# Reading a nanobody interface: a DUF1257 domain protein from Synechococcus

The target is a DUF1257 domain-containing protein from an unclassified Synechococcus, a cyanobacterium. The binder is a nanobody, a single antibody domain that reaches its target mainly through three loops, CDR1, CDR2 and CDR3. Every structure here is a computer model, and every verdict on binding is a prediction derived from how that modelled interface scores, not a laboratory measurement.

Target sequence: MSHLSILPTALDDPERLQVVLQEQGYKVTRRTILFTLGSGHIPVEVLASKGSIRFGWRQLPGQQCLDLVTDLGHDAAHPFYQQLLSQIIRRYALHQAMTSIPGLQDQGYTVEAPQDFAVSR

Starting binder sequence: QVQLQESGGGLVQAGGSLRLSCAASGSYSSNNFTTWYRQAPGKQREWVATMVFGLFLIYASSVEGRFTLSRDNAKNTVYLQMNSLKPEDTAVYYCNLLDGGRNYWGQGTQVTVSS

Predicted starting complex, target first:
């Protein structure tokens, strides 16, 4: 069987996701198919590609949030791919904060990416 | 159905420290924003600091270097450590959780900084 991996995310805005991905140099295709080895052809709302890397995000009927779909299988846990995904999520979260938190952009601010607080795994 | 409880407010002399707590209960996603706001009498509510998705901490310039956010995952609690407090930090401090487009608010905790 192929390297298909499907993981839930809390991302719910494909347009924001597209902007963030493009800022990081990915080519983005909307409403397309992620083709995998074996039987995998998964409809995705967002497909990001850069070199040999492909990340898809699928939205199931009745769900607000996107699922991450990759052709990585066991390699999805590899630190290299996790670092790429973390950067995408971090840029998405920052973009959302800038547009969603009342008062944030009304004044100067600083951003920290602290390594010293726990994040749920 | 998220409920937030702030605590840790009080009266403190200028230069002093307080630690505010925002304890959350209920079910919500890990991709959320926990924000502290403050409101002094006669003023509009002011953004203070936000913990973004548990990944970033963003601070208003007026509190940068003096206030620190942190989280205890076991207690499902976000803290605001406030050091070098000034009289202008006097306000009711509110915790907000933004999750899935929905805002949840605590009832607020009073911080009073005397000269």
């Amino acid at each position: 069987m192929s390297h298909l991996s499907i993981l839930p995310t809390a991302l719910d805005d494909p347009e924001r996701l597209q902007v963030v991905l493009q800022e990081q140099g990915y080519k983005v295709t909307r409403r397309t198919i992620l083709f995998t080895l074996g039987s995998g052809h998964i409809p995705v709302e967002v497909l990001a590609s850069k070199g040999s890397i492909r990340f898809g995000w699928r939205q199931l009927p009745g769900q607000q949030c996107l699922d991450l779909v990759t052709d990585l299988g066991h390699d999805a846990a590899h630190p290299f791919y996790q670092q790429l995904l973390s950067q995408i999520i971090r840029r998405y979260a920052l973009h959302q904060a800038m547009t969603s938190i009342p008062g944030l952009q009304d004044q100067g601010y600083t951003v920290e990416a602290p390594q010293d607080f726990a994040v749920s795994r | 159905q998220v409920q937030l409880q702030e605590s840790g407010g009080g009266l403190v002399q200028a230069g002093g420290s307080l630690r505010l707590s925002c304890a959350a209960s209920g079910s919500y996603s890990s991709n959320n924003f926990t924000t502290w706001y403050r409101q002094a009498p006669g003023k509009q509510r002011e953004w203070v600091a936000t913990m973004v998705f548990g990944l970033f901490l963003i601070y208003a310039s007026s509190v940068e270097g003096r206030f620190t956010l942190s989280r205890d995952n076991a207690k499902n609690t976000v803290y605001l450590q406030m050091n070098s407090l000034k009289p202008e930090d006097t306000a009711v401090y509110y915790c907000n959780l933004l999750d899935g487009g929905r805002n949840y608010w605590g009832q607020g905790t009073q911080v009073t900084v005397s000269s």

Residues are numbered sequentially along each chain, so the nanobody's numbers do not follow an antibody scheme.

The site on the target combines a helix carrying Y92, A93, Q96 and A97, a strand running from Y109 to E112, and nearby loops that include A10 and the stretch from I101 to G108. Much of this surface is nonpolar. In the starting model, the binder's CDR2 covers most of it: F53 lies against the helix, while F56 and I58 reach V111 on the strand. The backbones of L57 and Y59 hydrogen-bond to the backbones of the target's E112 and T110. CDR1 adds N31 and F33, CDR3 adds L98, and the framework contributes W47, S61 and E64.

Each variant below is compared with the best design so far, which at first is the starting binder.

## Variant 1: T35W

Problem: Explain what T35W, a mutation in CDR1, does to the binding of the binder.

Solution: It is predicted to impair binding, so the starting binder remains the best design so far. T35 has only a glancing contact with the target's I101. With W35 the model no longer settles on a reliable placement, so no new contacts can be read. A likely reason is size: tryptophan is far larger than threonine, and this spot may not have room for it.

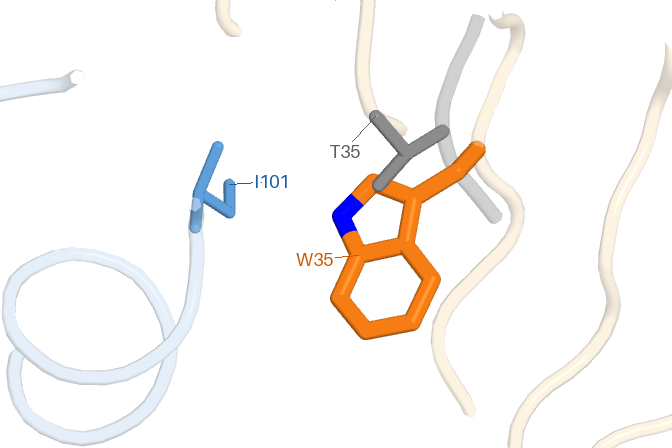
Close-up of T35W, with the old side chain in gray, the new one in orange and the target's I101 in blue. Throughout, dashed lines are the polar contacts of just the one model drawn; some don't hold up in repeat predictions, and the text doesn't count them.

## Variant 2: N31D

Problem: Identify the impact of N31D, also in CDR1, on the binding strength of this binder.

Solution: Predicted binding strength decreases, and the mutation is not kept. N31 sits against the target's A10, a small nonpolar residue. D31 is close to asparagine in size but carries a negative charge, and the model cannot place the variant with confidence. The charge probably gains nothing from a neighbor like A10, though without a dependable pose this stays an inference.

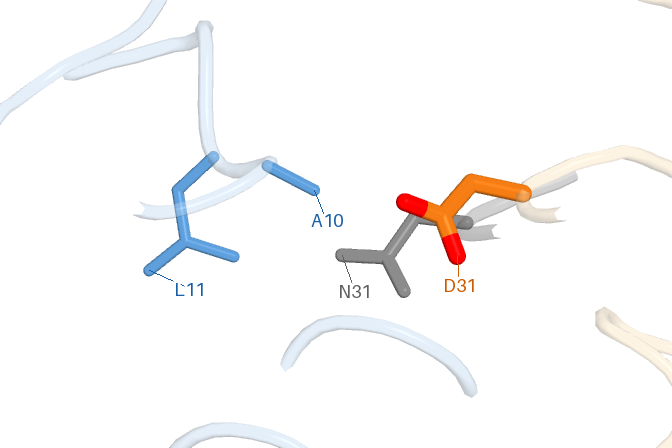
Close-up of N31D, with the target's A10 and L11 drawn.

## Variant 3: F33V

Problem: I'd welcome your opinion on whether F33V, in CDR1, pushes the affinity of the binder up or down.

Solution: Down, according to the prediction, so F33 stays. In the best design so far, F33 rests on the target's Q96, A97 and I101, joining the helix to the loop beside it. V33 leaves the model without a trustworthy pose. Valine is nonpolar too, but much smaller, so it probably cannot fill the space that the phenylalanine ring covers.

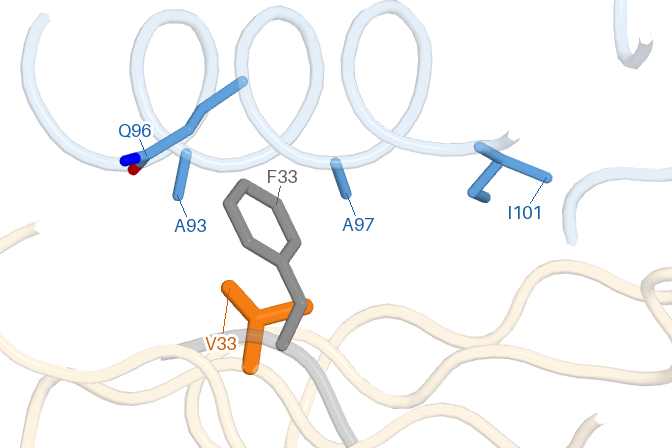
Close-up of F33V, with the target's A93, Q96, A97 and I101 drawn.

## Variant 4: F33L

Problem: Up, down, or flat: binding after F33L?

Solution: Flat, as far as the model can tell, and F33 is retained. L33 keeps contact with the target's Q96 but loses A97 and I101. Around it, the binder's Y37 picks up I101, while W47 gives up G103 and Q107. Leucine is larger than valine, which may be why it is tolerated here when V33 is not. The gains and losses seem roughly to cancel.

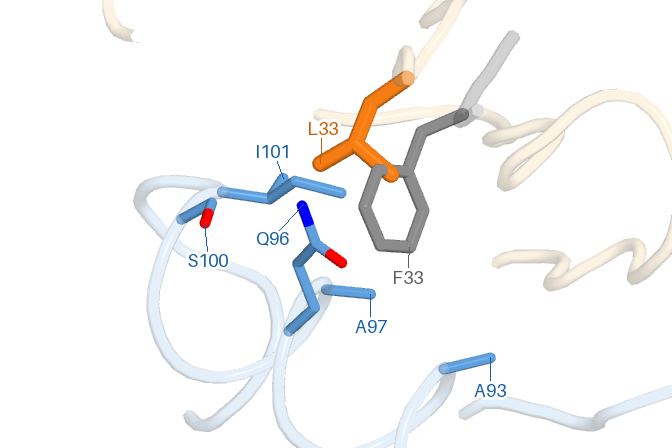
Close-up of F33L, with the target's A93, Q96, A97, S100 and I101 drawn.

## Variant 5: I58S

Problem: Explain what I58S, in CDR2, does to the binding of the binder.

Solution: It is expected to impair binding, and I58 is kept. The isoleucine nestles among the target's L104, Y109 and V111, a largely nonpolar setting. S58 is smaller and polar, and the variant has no pose the model trusts. The likely cost is lost nonpolar packing, which a serine side chain is poorly suited to replace.

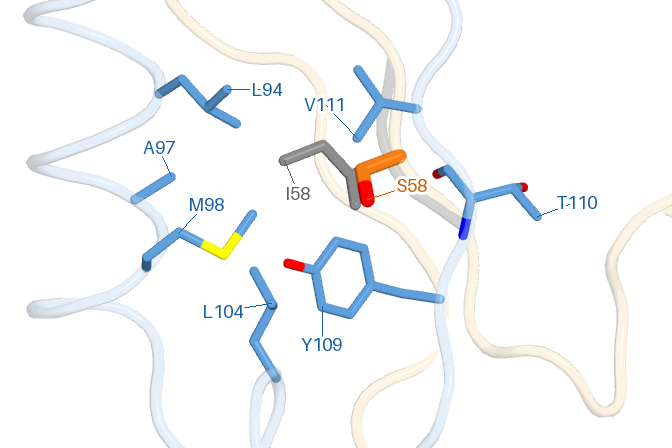
Close-up of I58S, the variant laid onto the earlier design's pose, with the target's L94, A97, M98, L104, Y109, T110 and V111 drawn.

## Variant 6: N31G

Problem: Identify the impact of N31G on the binding strength of this binder.

Solution: Predicted binding strength increases, and this variant becomes the best design so far. The change gives up contact rather than adding it at position 31: N31 lay against the target's A10, while G31 only grazes it. Elsewhere, the binder's F56 gains contact with the target's L94. Glycine has no side chain, so one plausible reading is that a polar group beside A10 was worth little. The contacts alone do not prove it.

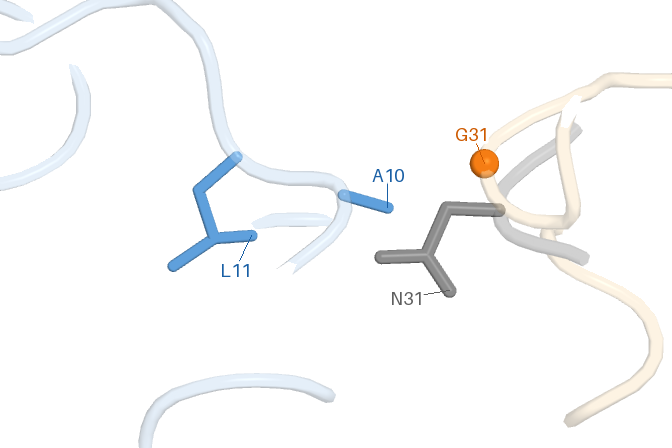
Close-up of N31G, with the target's A10 and L11 drawn.

## Variant 7: F53L

Problem: I'd welcome your opinion on whether F53L, in CDR2, pushes the affinity of the binder up or down.

Solution: Down, and by a large margin in the prediction, so F53 stays. This phenylalanine lies on the target's helix, touching Y92, A93 and Q96. L53 holds no lasting contact with the target at all. Leucine is nonpolar as well, so greasiness alone does not seem to be enough; the broad aromatic ring probably matters.

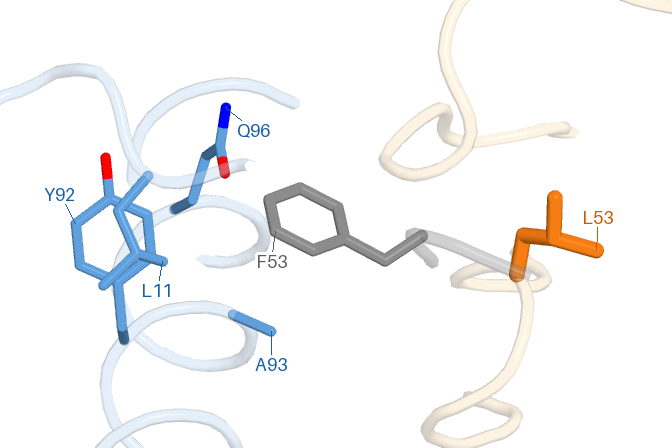
Close-up of F53L, with the target's L11, Y92, A93 and Q96 drawn.

## Variant 8: F56Y

Problem: Up, down, or flat: binding after F56Y, another CDR2 mutation?

Solution: Down, with a large predicted loss, and F56 is kept. F56 is surrounded by the target's R90, A93, L94, V111, A113 and F117. Tyrosine keeps the aromatic ring and adds a hydroxyl group, yet the model finds no dependable pose for Y56. Most of those neighbors are nonpolar, so the added polar group is probably unwelcome there.

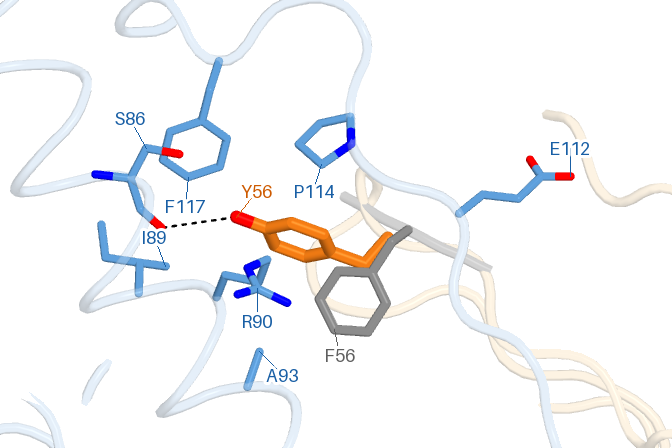
Close-up of F56Y, with the target's S86, I89, R90, A93, E112, P114 and F117 drawn.

## Variant 9: L98M

Problem: Explain what L98M, in CDR3, does to the binding of the binder.

Solution: It is predicted to leave binding essentially unchanged, so L98 remains. The leucine touches the target's S100, and M98 touches the same residue. Both side chains are nonpolar and similar in size, which fits a swap with little effect.

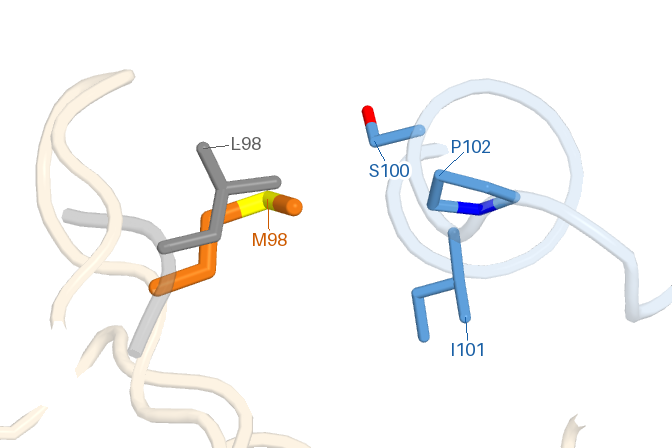
Close-up of L98M, with the target's S100, I101 and P102 drawn.

## Variant 10: G100H

Problem: Identify the impact of G100H, in CDR3, on the binding strength of this binder.

Solution: Binding strength is predicted to increase, and the variant, which already carries G31, becomes the best design so far. G100 merely brushes the target's Q64. H100 packs against both D12 and Q64 and forms a hydrogen bond with D12. A polar side chain that can also carry positive charge is a sensible partner for an acidic residue, and that probably accounts for the gain.

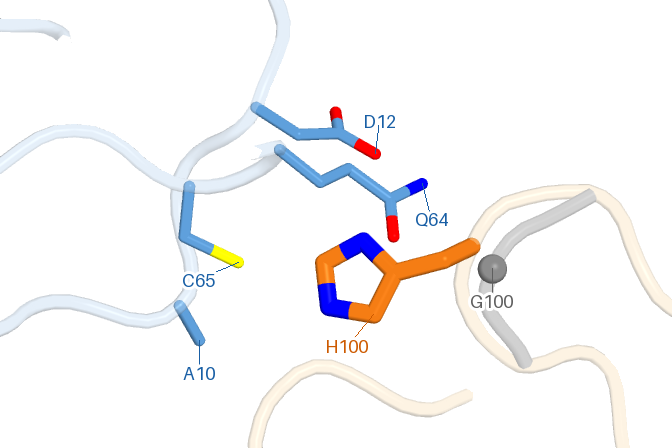
Close-up of G100H, with the target's A10, D12, Q64 and C65 drawn.

## Variant 11: F53L

Problem: F53L returns, now in a binder that carries G31 and H100. I'd welcome your opinion on whether it pushes the affinity up or down.

Solution: Down, again by a wide predicted margin, and F53 is retained. The phenylalanine still covers the target's Y92, A93 and Q96, and with L53 the model has no pose it can stand behind. The new contacts made by H100 do not rescue the loss, which again suggests that this position needs an aromatic ring.

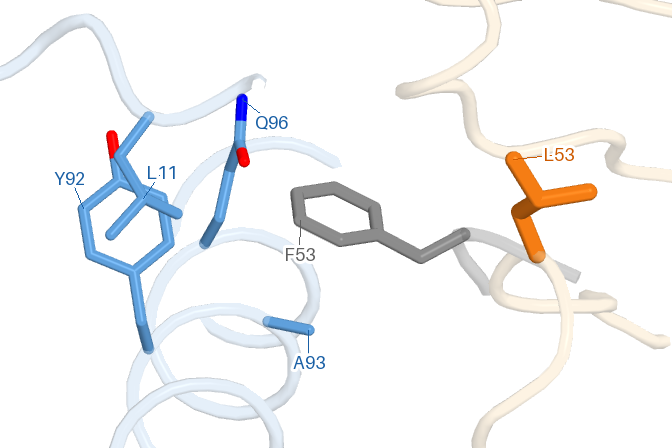
Close-up of F53L in the later design, with the target's L11, Y92, A93 and Q96 drawn.

## Variant 12: H100M

Problem: Up, down, or flat: binding after H100M?

Solution: Down, by the model's estimate, so H100 stays. M100 still lies against the target's D12 and Q64 and even adds C65, but the hydrogen bond to D12 is gone. Methionine is uncharged and nonpolar, a weak match for an acidic residue. The hydrogen bond therefore seems to be worth more than the extra packing.

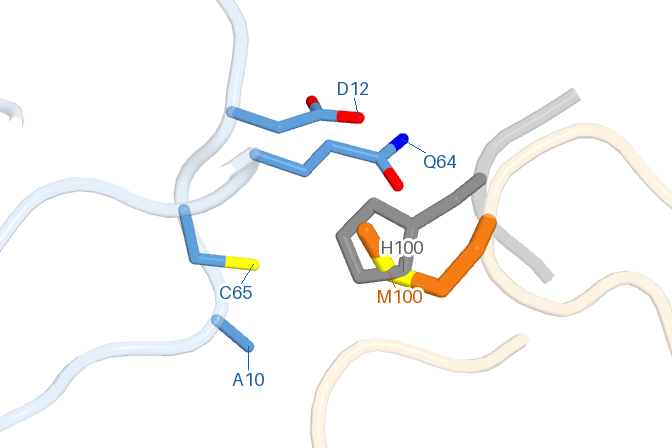
Close-up of H100M, with the target's A10, D12, Q64 and C65 drawn.

## Variant 13: T50Y

Problem: Explain what T50Y, in CDR2, does to the binding of the binder.

Solution: It is predicted to impair binding severely, and T50 is kept. The threonine makes a compact contact with the target's I101. Y50 leaves the model without a reliable arrangement. Tyrosine is much bulkier than threonine, so crowding is the likely problem.

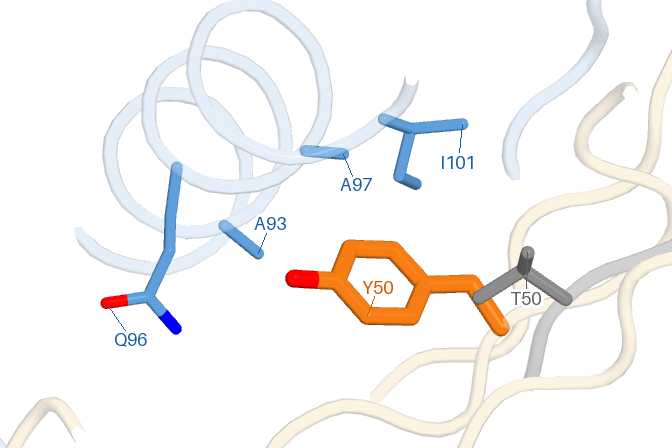
Close-up of T50Y, with the target's A93, Q96, A97 and I101 drawn.

## Variant 14: L55V

Problem: Identify the impact of L55V, in CDR2, on the binding strength of this binder.

Solution: Predicted binding strength decreases sharply, and L55 remains. The contacts do not explain why. L55 has only a faint contact with the target's I89, and V55 has equally faint ones with P114 and F117. A large predicted loss from so slight a change at the interface is best left as an open question.

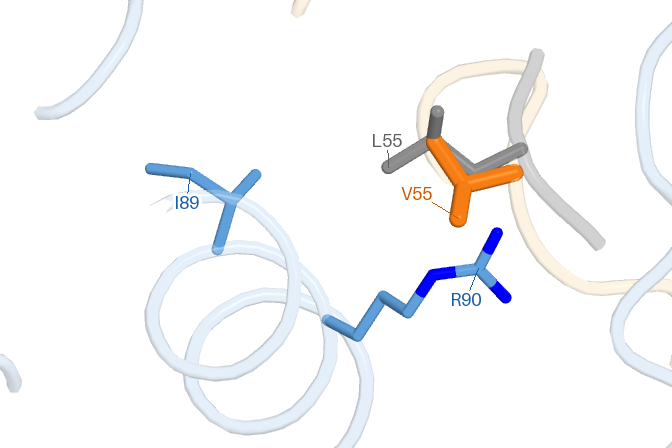
Close-up of L55V, with the target's I89 and R90 drawn.

## Variant 15: F53N

Problem: I'd welcome your opinion on whether F53N pushes the affinity of the binder up or down.

Solution: Down, with another large predicted loss, so F53 stays. N53 keeps no stable contact with the target's Y92, A93 or Q96. The damage spreads: the binder's V52 loses A93, L57 loses its packing on E112, and H100 loses its hydrogen bond to D12. Asparagine is smaller, polar and not aromatic, so it probably cannot do the phenylalanine's work on the helix.

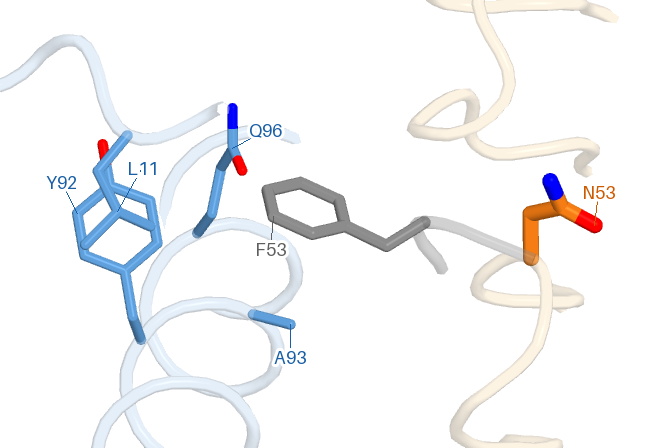
Close-up of F53N, with the target's L11, Y92, A93 and Q96 drawn.

## Variant 16: G31V

Problem: Up, down, or flat: binding after G31V?

Solution: Down, and far down in the prediction, so G31 is kept. V31 does gain packing on the target's A10, which G31 barely reaches. Meanwhile the binder's W47 loses I101 and F56 loses L94. The added bulk may disturb those contacts, and the local gain evidently does not make up for it.

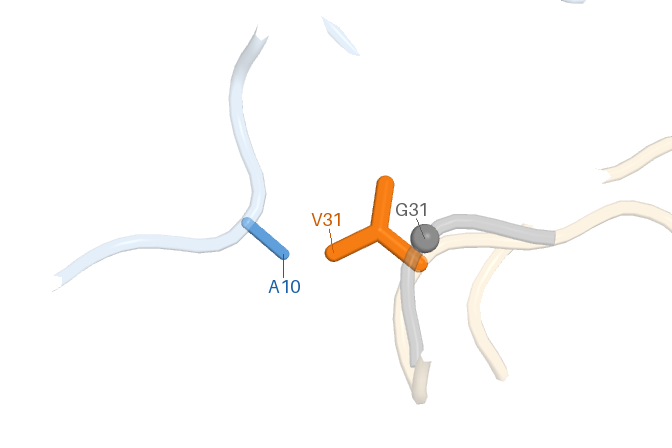
Close-up of G31V, with the target's A10 drawn.

## Variant 17: L55G

Problem: Explain what L55G does to the binding of the binder.

Solution: It is predicted to enhance binding, and the variant becomes the best design so far. G55 itself only skims the target's E112 and P114. The visible gains are nearby: F53 now reaches the target's L11 and I89, and the backbone of W47 hydrogen-bonds to Q107. In exchange, W47 loses I101 and Y59 loses its packing on E112. With no side chain at position 55, F53 may have more freedom to settle, but that does not explain why V55 fares so badly.

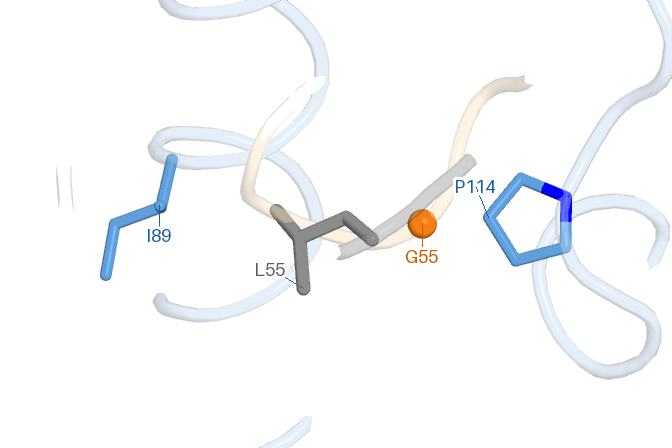
Close-up of L55G, with the target's I89 and P114 drawn.

## The final design

The best design overall carries three mutations, N31G, G100H and L55G, and is predicted to bind far better than the starting binder.

Final binder sequence: QVQLQESGGGLVQAGGSLRLSCAASGSYSSGNFTTWYRQAPGKQREWVATMVFGGFLIYASSVEGRFTLSRDNAKNTVYLQMNSLKPEDTAVYYCNLLDHGRNYWGQGTQVTVSS

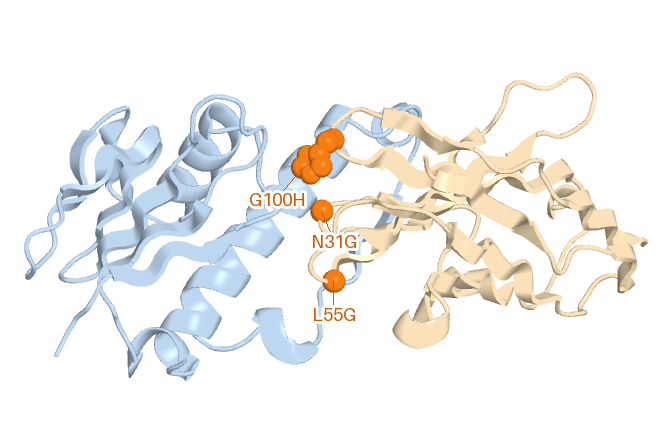
The whole final complex, with the target in pale blue, the binder in pale orange and the side chains that differ from the start shown as orange spheres.

## What this target wants from a binder

The predictions favor a CDR2 that presses nonpolar side chains onto the target's helix and strand. Position 53 calls for a phenylalanine against Y92 and A93; leucine failed there in two backgrounds, and asparagine failed too. Position 56 also favors phenylalanine, among L94, V111 and F117, and even tyrosine's extra hydroxyl is costly. Position 58 favors isoleucine beside L104, Y109 and V111, where serine does poorly.

CDR1 and CDR3 ask for different things. Position 33 needs a sizeable nonpolar side chain: phenylalanine and leucine score alike, while valine falls short. Position 98 accepts leucine or methionine against S100. Position 100 favors histidine, which can hydrogen-bond to the acidic D12; methionine packs there but scores worse.

Some positions do better with less. Glycine is preferred at position 31, where a negative charge or a valine hurts, and at position 55, where valine is much worse for reasons the contacts do not reveal. Large aromatic side chains at positions 35 and 50 are best avoided.

Finally, the modelled backbone hydrogen bonds from L57 to E112 and from Y59 to T110, along with S61's bonds to G108 and Y109, persist in the final design. None of these three residues was mutated, so their importance is untested, but keeping them is the cautious choice. The broader lesson is that a new contact is not automatically a gain: V31 and M100 each add one, and both are predicted to bind less well.